# Designing a minibinder against Bacillaceae MutT

The chemical problem at this site on Bacillaceae MutT was how to cover two kinds of surface at once. A pocket lined with glycines and hydrophobic side chains lay beside a helix crowded with glutamates, so a binder had to bury nonpolar surface without stranding charges away from water.

The target sequence: MSDYIGYIRNLVGKNPLIMVVAGVIVVNEKNEILLQKRSDNSEWGFPGGYMEMGESLTETAKREVYEETGLTLSSLTLLGMYSGEGYHRTLPNGDQVQLVKAMFIGREFSGEIRKDEESLDIKFFTQEEMPKLWTSHEKVWQDYLKFSGQPTIE

The starting minibinder, 93 residues long: GFNGWPAFRDYHRDSPAFRRFFAAFARIALRVVGQRVDLETFDLLRFDWAAALRRARTDADRAELRELYWQFMQFRRRYRLAPYARHGLTGWD

The predicted pose of the binder on its target:
Amino acid sequence: MSDYIGYIRNLVGKNPLIMVVAGVIVVNEKNEILLQKRSDNSEWGFPGGYMEMGESLTETAKREVYEETGLTLSSLTLLGMYSGEGYHRTLPNGDQVQLVKAMFIGREFSGEIRKDEESLDIKFFTQEEMPKLWTSHEKVWQDYLKFSGQPTIE
Amino acid sequence: GFNGWPAFRDYHRDSPAFRRFFAAFARIALRVVGQRVDLETFDLLRFDWAAALRRARTDADRAELRELYWQFMQFRRRYRLAPYARHGLTGWD
């Protein structure tokens, strides 16, 4: 394991980077949805994060869910791959990243929620009570609601 | 450059929580897998947690390994996110 973002930024400075991220819609037996309230913007979203050197997409997704929520996912289904112009981010410090986002559905997991001390909140929501999501996660949520076995590829 | 265990270790070295974690890890590594470890030379990033869980002979040792693994993953997360925080990155999307 290594600090890839620090390493690559030292080499490229402010130039744009392509970064891969993975996240998971975790669904329990009651069809409730696991959401995390992020400290950075106070909106709800799905757990996930950046791929590290040497990881597969599913390894990234499982690691991020475990680190953020304490849950251990076993099998994952691909919901979609997201990329293109809508996935460019200019960060507060001026750094530019272009995201490639892999989103999964996770219905098989073990363990109980335990949160990182730095997380604001983590809980399952009924689909009736879904809160406002971070904007790019709303697209993912709508794709989940329409999902019939064919992943979104954008 | 590209960082590994020495940078990770040194980032956490002076944290009392990390010292307690490493001491507990050292005890269970010796008890369960017969591995003597020390902070300066043992690369914890390469430790095979799954193999240790398979070798554990009691439910208590398995539970302790799972707790230590979770703590280890929190230390990894804090280290990984520190450069992002310094650059204003606080989310992943």

The binder laid its fourth helix along the target's acidic helix, put its C-terminal loop into the pocket, and brought its N-terminus against the target's. Every structure and binding effect here was computed rather than measured. Each mutant was made from, and compared with, the best design up to that point, which I call the parent.

## The terminal loops and the fourth helix

F2W/W92V changed both ends of the binder. Phe2 had rested on target Ser2, Tyr4, Tyr7 and Met53. Trp92 had filled the pocket around target Val21, Gly48, Tyr50 and His137, hydrogen bonding to the backbone of Phe46 and Gly48. Looking at this pair, the predicted binding verdict was unfavorable. No reliable pose emerged. I suspect the small valine left the pocket empty, although the two mutations were not separated.

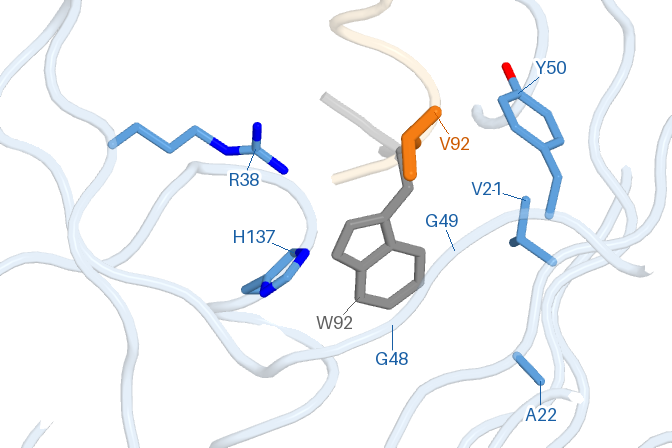
W92V near target Val21, Gly48, Tyr50 and His137, with the old side chain gray, the new one orange and target residues blue. Each close-up shows one of several predicted models, with close polar atoms joined by dashes; only those that persist from model to model count as bonds in the text.

E67Q removed the charge from binder Glu67, which had formed a salt bridge from the fourth helix to target Arg114. Introducing it gave no appreciable shift in predicted binding, and the parent stayed. Gln67 hydrogen bonded to target Arg114 and the backbone of Lys115, while binder Arg20 gained a salt bridge to target Glu117. These contacts plausibly made up for the lost ion pair.

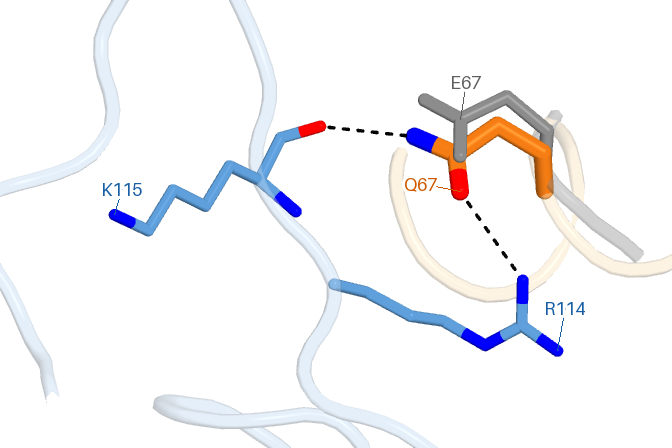
E67Q beside target Arg114 and Lys115, with the old binder laid onto the new pose.

R76A/L89V shortened two binder side chains. Helical Arg76 had touched target Met1 and sat near the like charge of Arg63, while Leu89, in the C-terminal loop, had leaned on target Leu91. The short version: likely much worse binding. The complex could not be modelled with confidence, so the cause stayed unclear. Any relief of charge repulsion was apparently outweighed, perhaps by lost packing at either position.

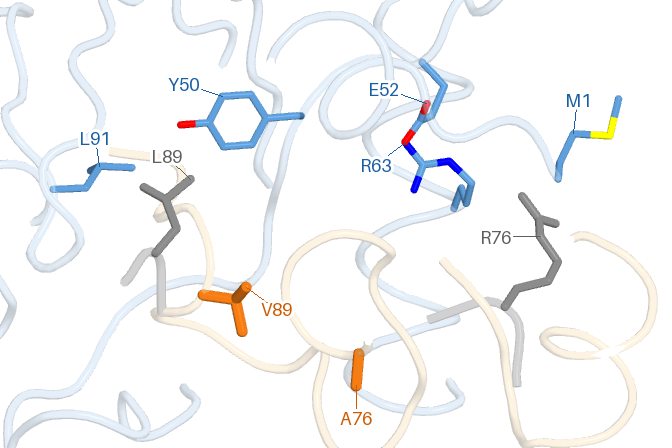
R76A/L89V with target Met1, Arg63 and Leu91.

Y69K replaced a ring on the binder's fourth helix that had lain against target Tyr66. It made predicted binding weaker. There was no trustworthy pose to inspect, but a flexible, charged lysine was probably a poor substitute for a flat aromatic face.

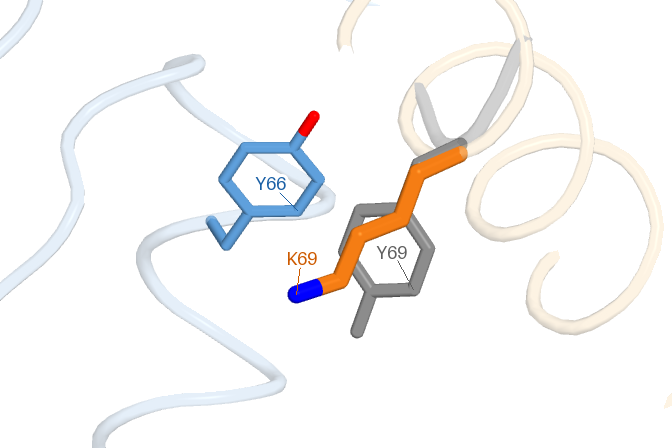
Y69K beside target Tyr66, with the mutant laid onto the parent's pose.

D93T altered the binder's C-terminal aspartate, which had made salt bridges to target Arg89 and Lys101 and a hydrogen bond to Ser136. Here the computed verdict was neutral, and the mutation was not kept. Thr93 hydrogen bonded to target Trp134 and, through backbone interactions, to Arg89 and Ser136. One polar network seemed to stand in for another.

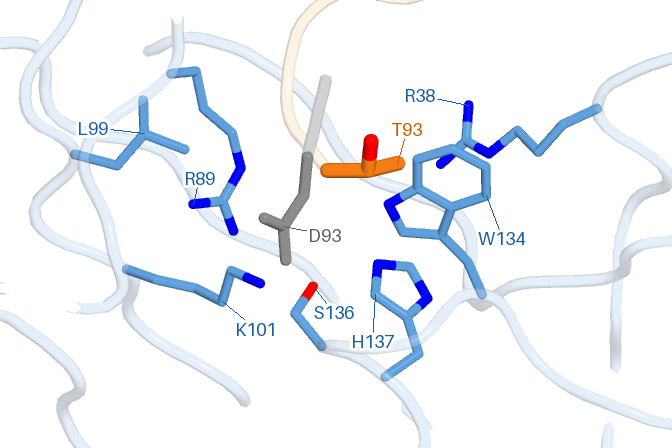
D93T among target Arg89, Lys101, Trp134 and Ser136.

F2L/L89I swapped hydrophobic residues in both terminal loops, where binder Phe2 had covered the target's N-terminal segment and Met53, and Leu89 had met target Leu91. Introducing the pair brought an improvement in predicted binding, and this mutant became the parent. Leu2 kept only target Tyr7, whereas Ile89 reached Leu91, Pro92 and Asn93, and binder His87 also settled against Asn93. A closer fit to that target loop may explain the gain, though neither mutation was tested alone.

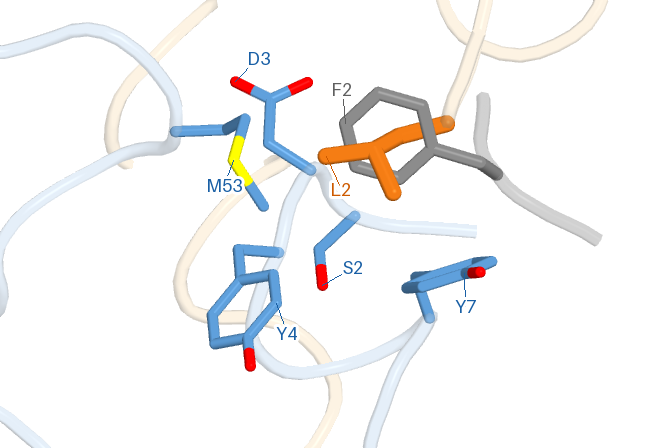
F2L with target Ser2, Tyr4, Tyr7 and Met53.

## Along the fourth helix

E67S/R86K changed opposite ends of the binder helix. Glu67 had paired with target Arg114, while Arg86 had no lasting target contact. In short, binding was likely worse. Ser67 only grazed Arg114, Lys86 found no steady partner, and binder Ile89 gained target Ile5 but lost Pro92 and Asn93. Since glutamine had been tolerated at position 67, serine may simply have been too short, but R86K could also have contributed.

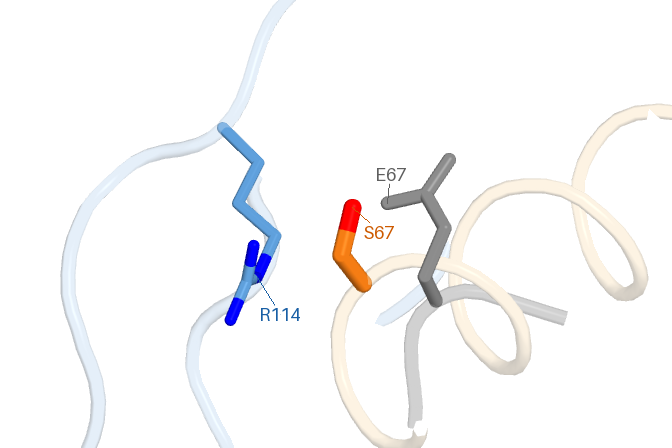
E67S beside target Arg114.

P83G replaced a proline within the fourth helix that had only brushed target Gly6. It made predicted binding much stronger and was carried forward. Gly83 itself hardly touched target Asp3, but other binder residues gained contacts: Tyr84 hydrogen bonded to target Glu52, His87 met Ile5, and Leu2 reached Asn10. Some packing on the target's Leu91 to Asn93 loop was lost. Proline restricts the backbone and lacks the amide hydrogen that helices use, so removing it probably let the neighboring residues seat better.

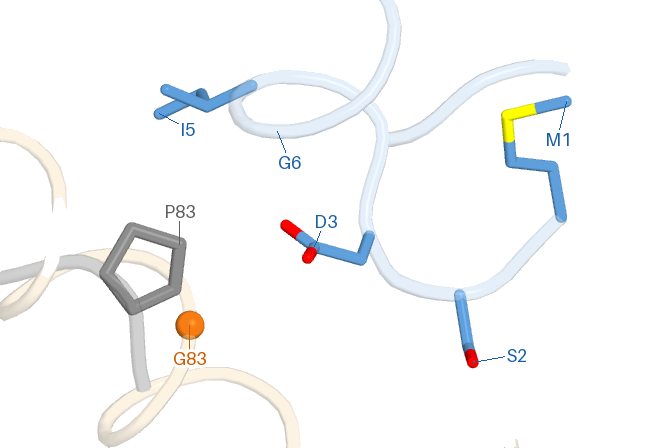
P83G near target Asp3, Ile5 and Gly6.

W70Y put a smaller ring at binder Trp70, which in the new parent spanned target Tyr66, Gly70, Arg114 and Lys115. For this mutation, the predicted verdict was unfavorable. Tyr70 held on to Tyr66 and Arg114 only, and binder Leu2 lost target Tyr7 and Asn10. Tyrosine was apparently too small to cover the patch between the target's helix and the nearby loop.

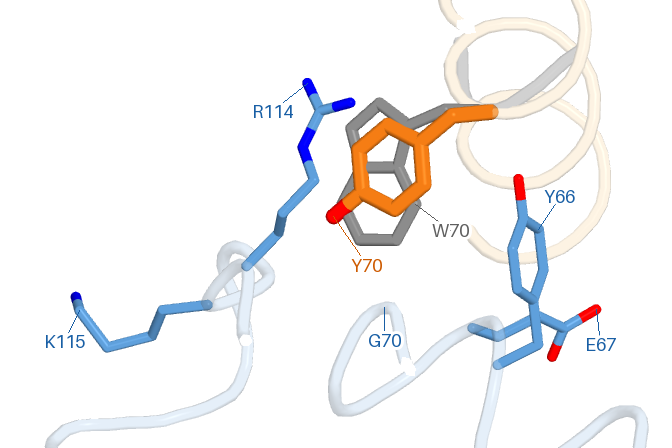
W70Y with target Tyr66, Gly70, Arg114 and Lys115.

M73I/T90Y changed binder Met73, which had lain across target Arg63, Tyr66 and Glu67, and loop residue Thr90, which had a backbone hydrogen bond to target Arg38. Introducing both produced a decline in modelled binding. Ile73 no longer reached Arg63, and Tyr90 traded the Arg38 bond for contact with target Pro92. Either the shorter, branched isoleucine or the bulky tyrosine could have been responsible.

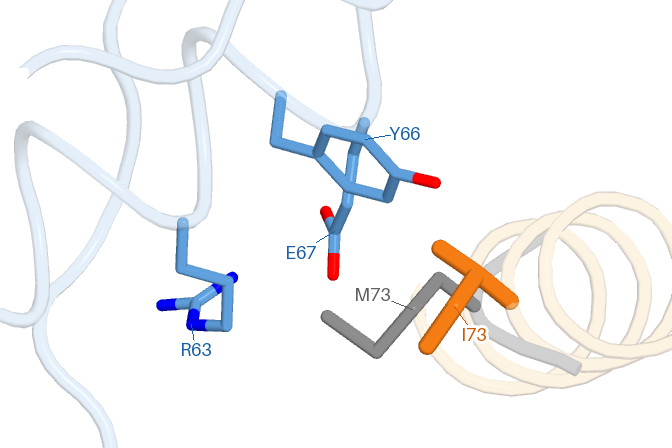
M73I against target Arg63, Tyr66 and Glu67.

## The rim and the aromatic contacts

L2R/Y79L altered the binder's rim, where Leu2 had touched target Tyr7 and Asn10, and Tyr79 had touched Ser2. The short version for this pair was likely no change, so the parent remained. Arg2 made no stable contact, Leu79 just skimmed target Met1, and binder Arg80 lost its salt bridge to target Glu64. The rim contacts seemed to contribute little, perhaps because they were exposed to solvent.

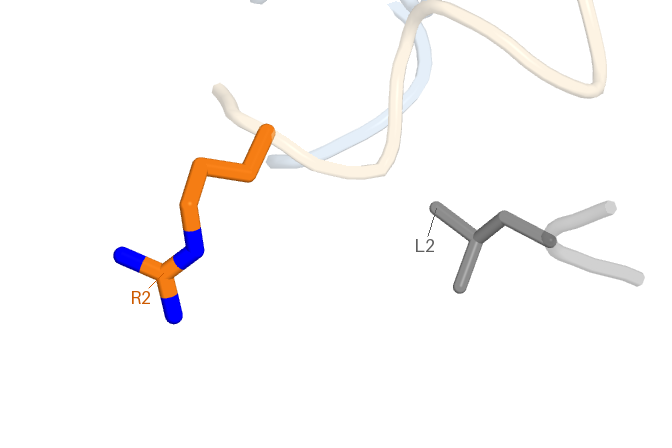
L2R with the old binder laid onto the new pose and no target residue close enough to draw.

W70F/R86L changed the binder tryptophan lying between target Tyr66 and Lys115, together with Arg86, which still lacked a steady partner. The pair made predicted binding much weaker. Phe70 retained target Tyr66, Gly70 and Arg114 but missed Lys115, and binder Asp93 shifted its packing from target Lys101 and His137 to Leu99. Both smaller rings had now lost Lys115, suggesting that the indole's reach mattered, although R86L may have added to the drop.

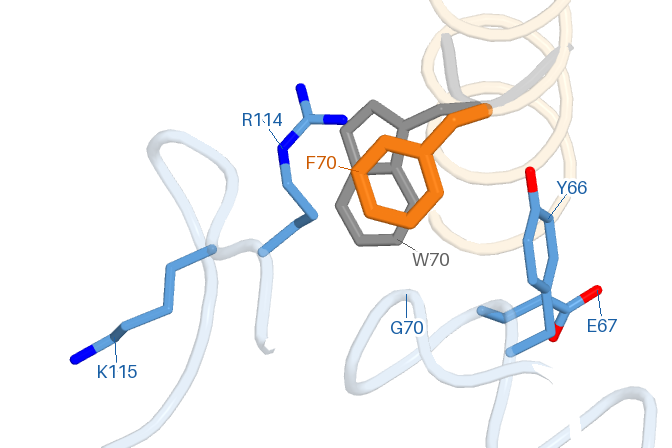
W70F with target Tyr66, Gly70, Arg114 and Lys115.

Y79F removed the hydroxyl from binder Tyr79, which had rested against target Ser2. Looking at Y79F, the computed binding verdict was neutral, and tyrosine was retained. Phe79 had no persistent target contact, and binder Leu2 lost target Asn10. As with leucine at this position, giving up Ser2 appeared to cost little.

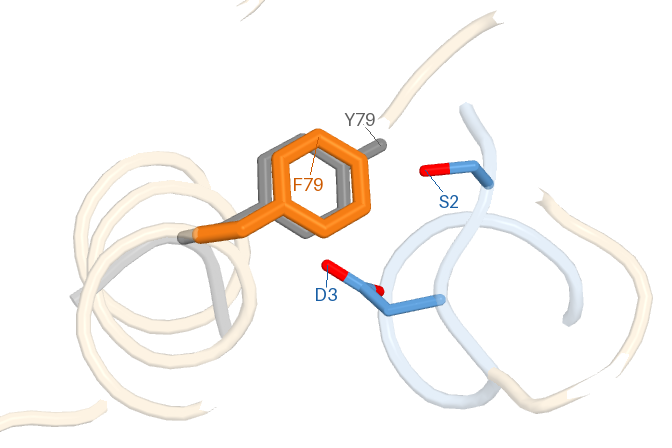
Y79F near target Ser2 and Asp3.

## The pocket and the acidic patch

W92I replaced the binder tryptophan that had lain in the pocket against target Val21 to Gly23, Pro47 to Tyr50, Lys101, Met103 and His137. Introducing isoleucine gave a decline in predicted binding. Ile92 lost those contacts and the hydrogen bond to target Gly48, leaving only a faint touch on Trp134. Hydrophobicity alone seemed insufficient, consistent with the earlier valine mutant. Glycines expose flat stretches of backbone, which an indole can both lie against and hydrogen bond to.

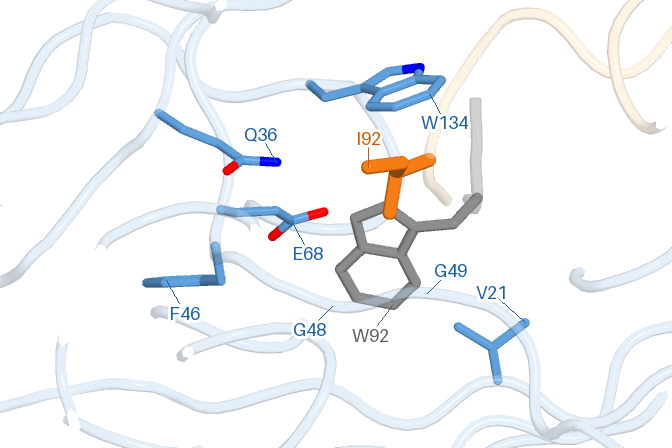
W92I with target Val21, Gly48, Gly49 and Trp134.

R78Y/R80E changed two arginines on the binder helix. Arg78 had paired with target Glu117, while Arg80 had touched Glu52 and formed salt bridges to target Glu64 and Glu67, close to Arg63. The short version: likely far worse binding. No dependable pose was obtained. A carboxylate placed among glutamates would be expected to repel them, but the loss of Arg78 could have mattered too.

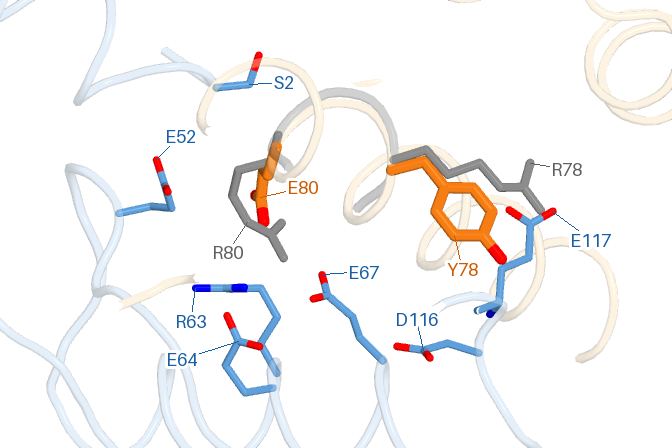
R78Y/R80E near target Glu52, Glu64, Glu67 and Glu117, with the mutant laid onto the parent's pose.

## The interface as a whole

The best design carried F2L/P83G/L89I. It had a confidently modelled interface and was predicted to bind far better than the start.

Its sequence: GLNGWPAFRDYHRDSPAFRRFFAAFARIALRVVGQRVDLETFDLLRFDWAAALRRARTDADRAELRELYWQFMQFRRRYRLAGYARHGITGWD

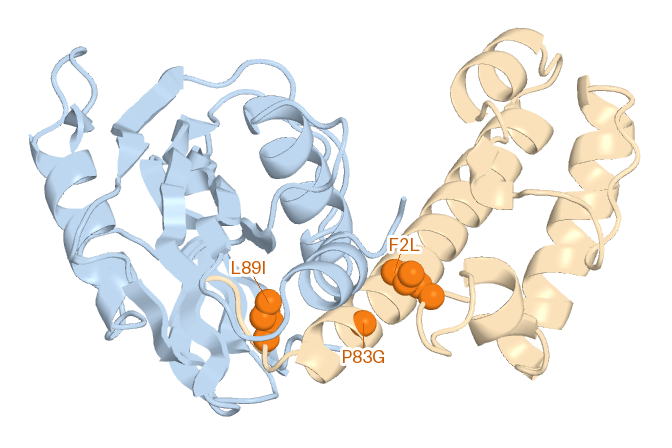
The final complex, with the target pale blue, the binder pale orange and the side chains that differ from the start as orange spheres.

The predictions favored a binder with two tryptophans: Trp92 filling the glycine-lined pocket, and Trp70 stretching from target Tyr66 to Lys115. They also preferred tyrosine over lysine at binder position 69 and, strongly, glycine over proline at 83. Evidence from paired mutations was less direct, but supported Met73 across the target helix, Ile89 and Thr90 in the loop, and Arg78 and Arg80 facing the target's glutamates. Binder Arg77 also paired with the acidic patch, though it was never mutated.

Binder positions 2 and 79 looked permissive, 67 accepted a long polar side chain with or without charge, and 93 accepted threonine. The changes to avoid, by these predictions, were smaller rings at 70, branched aliphatic residues at 92, shortening 76 and 89 together, and removing or reversing the positive charges that faced the acidic patch.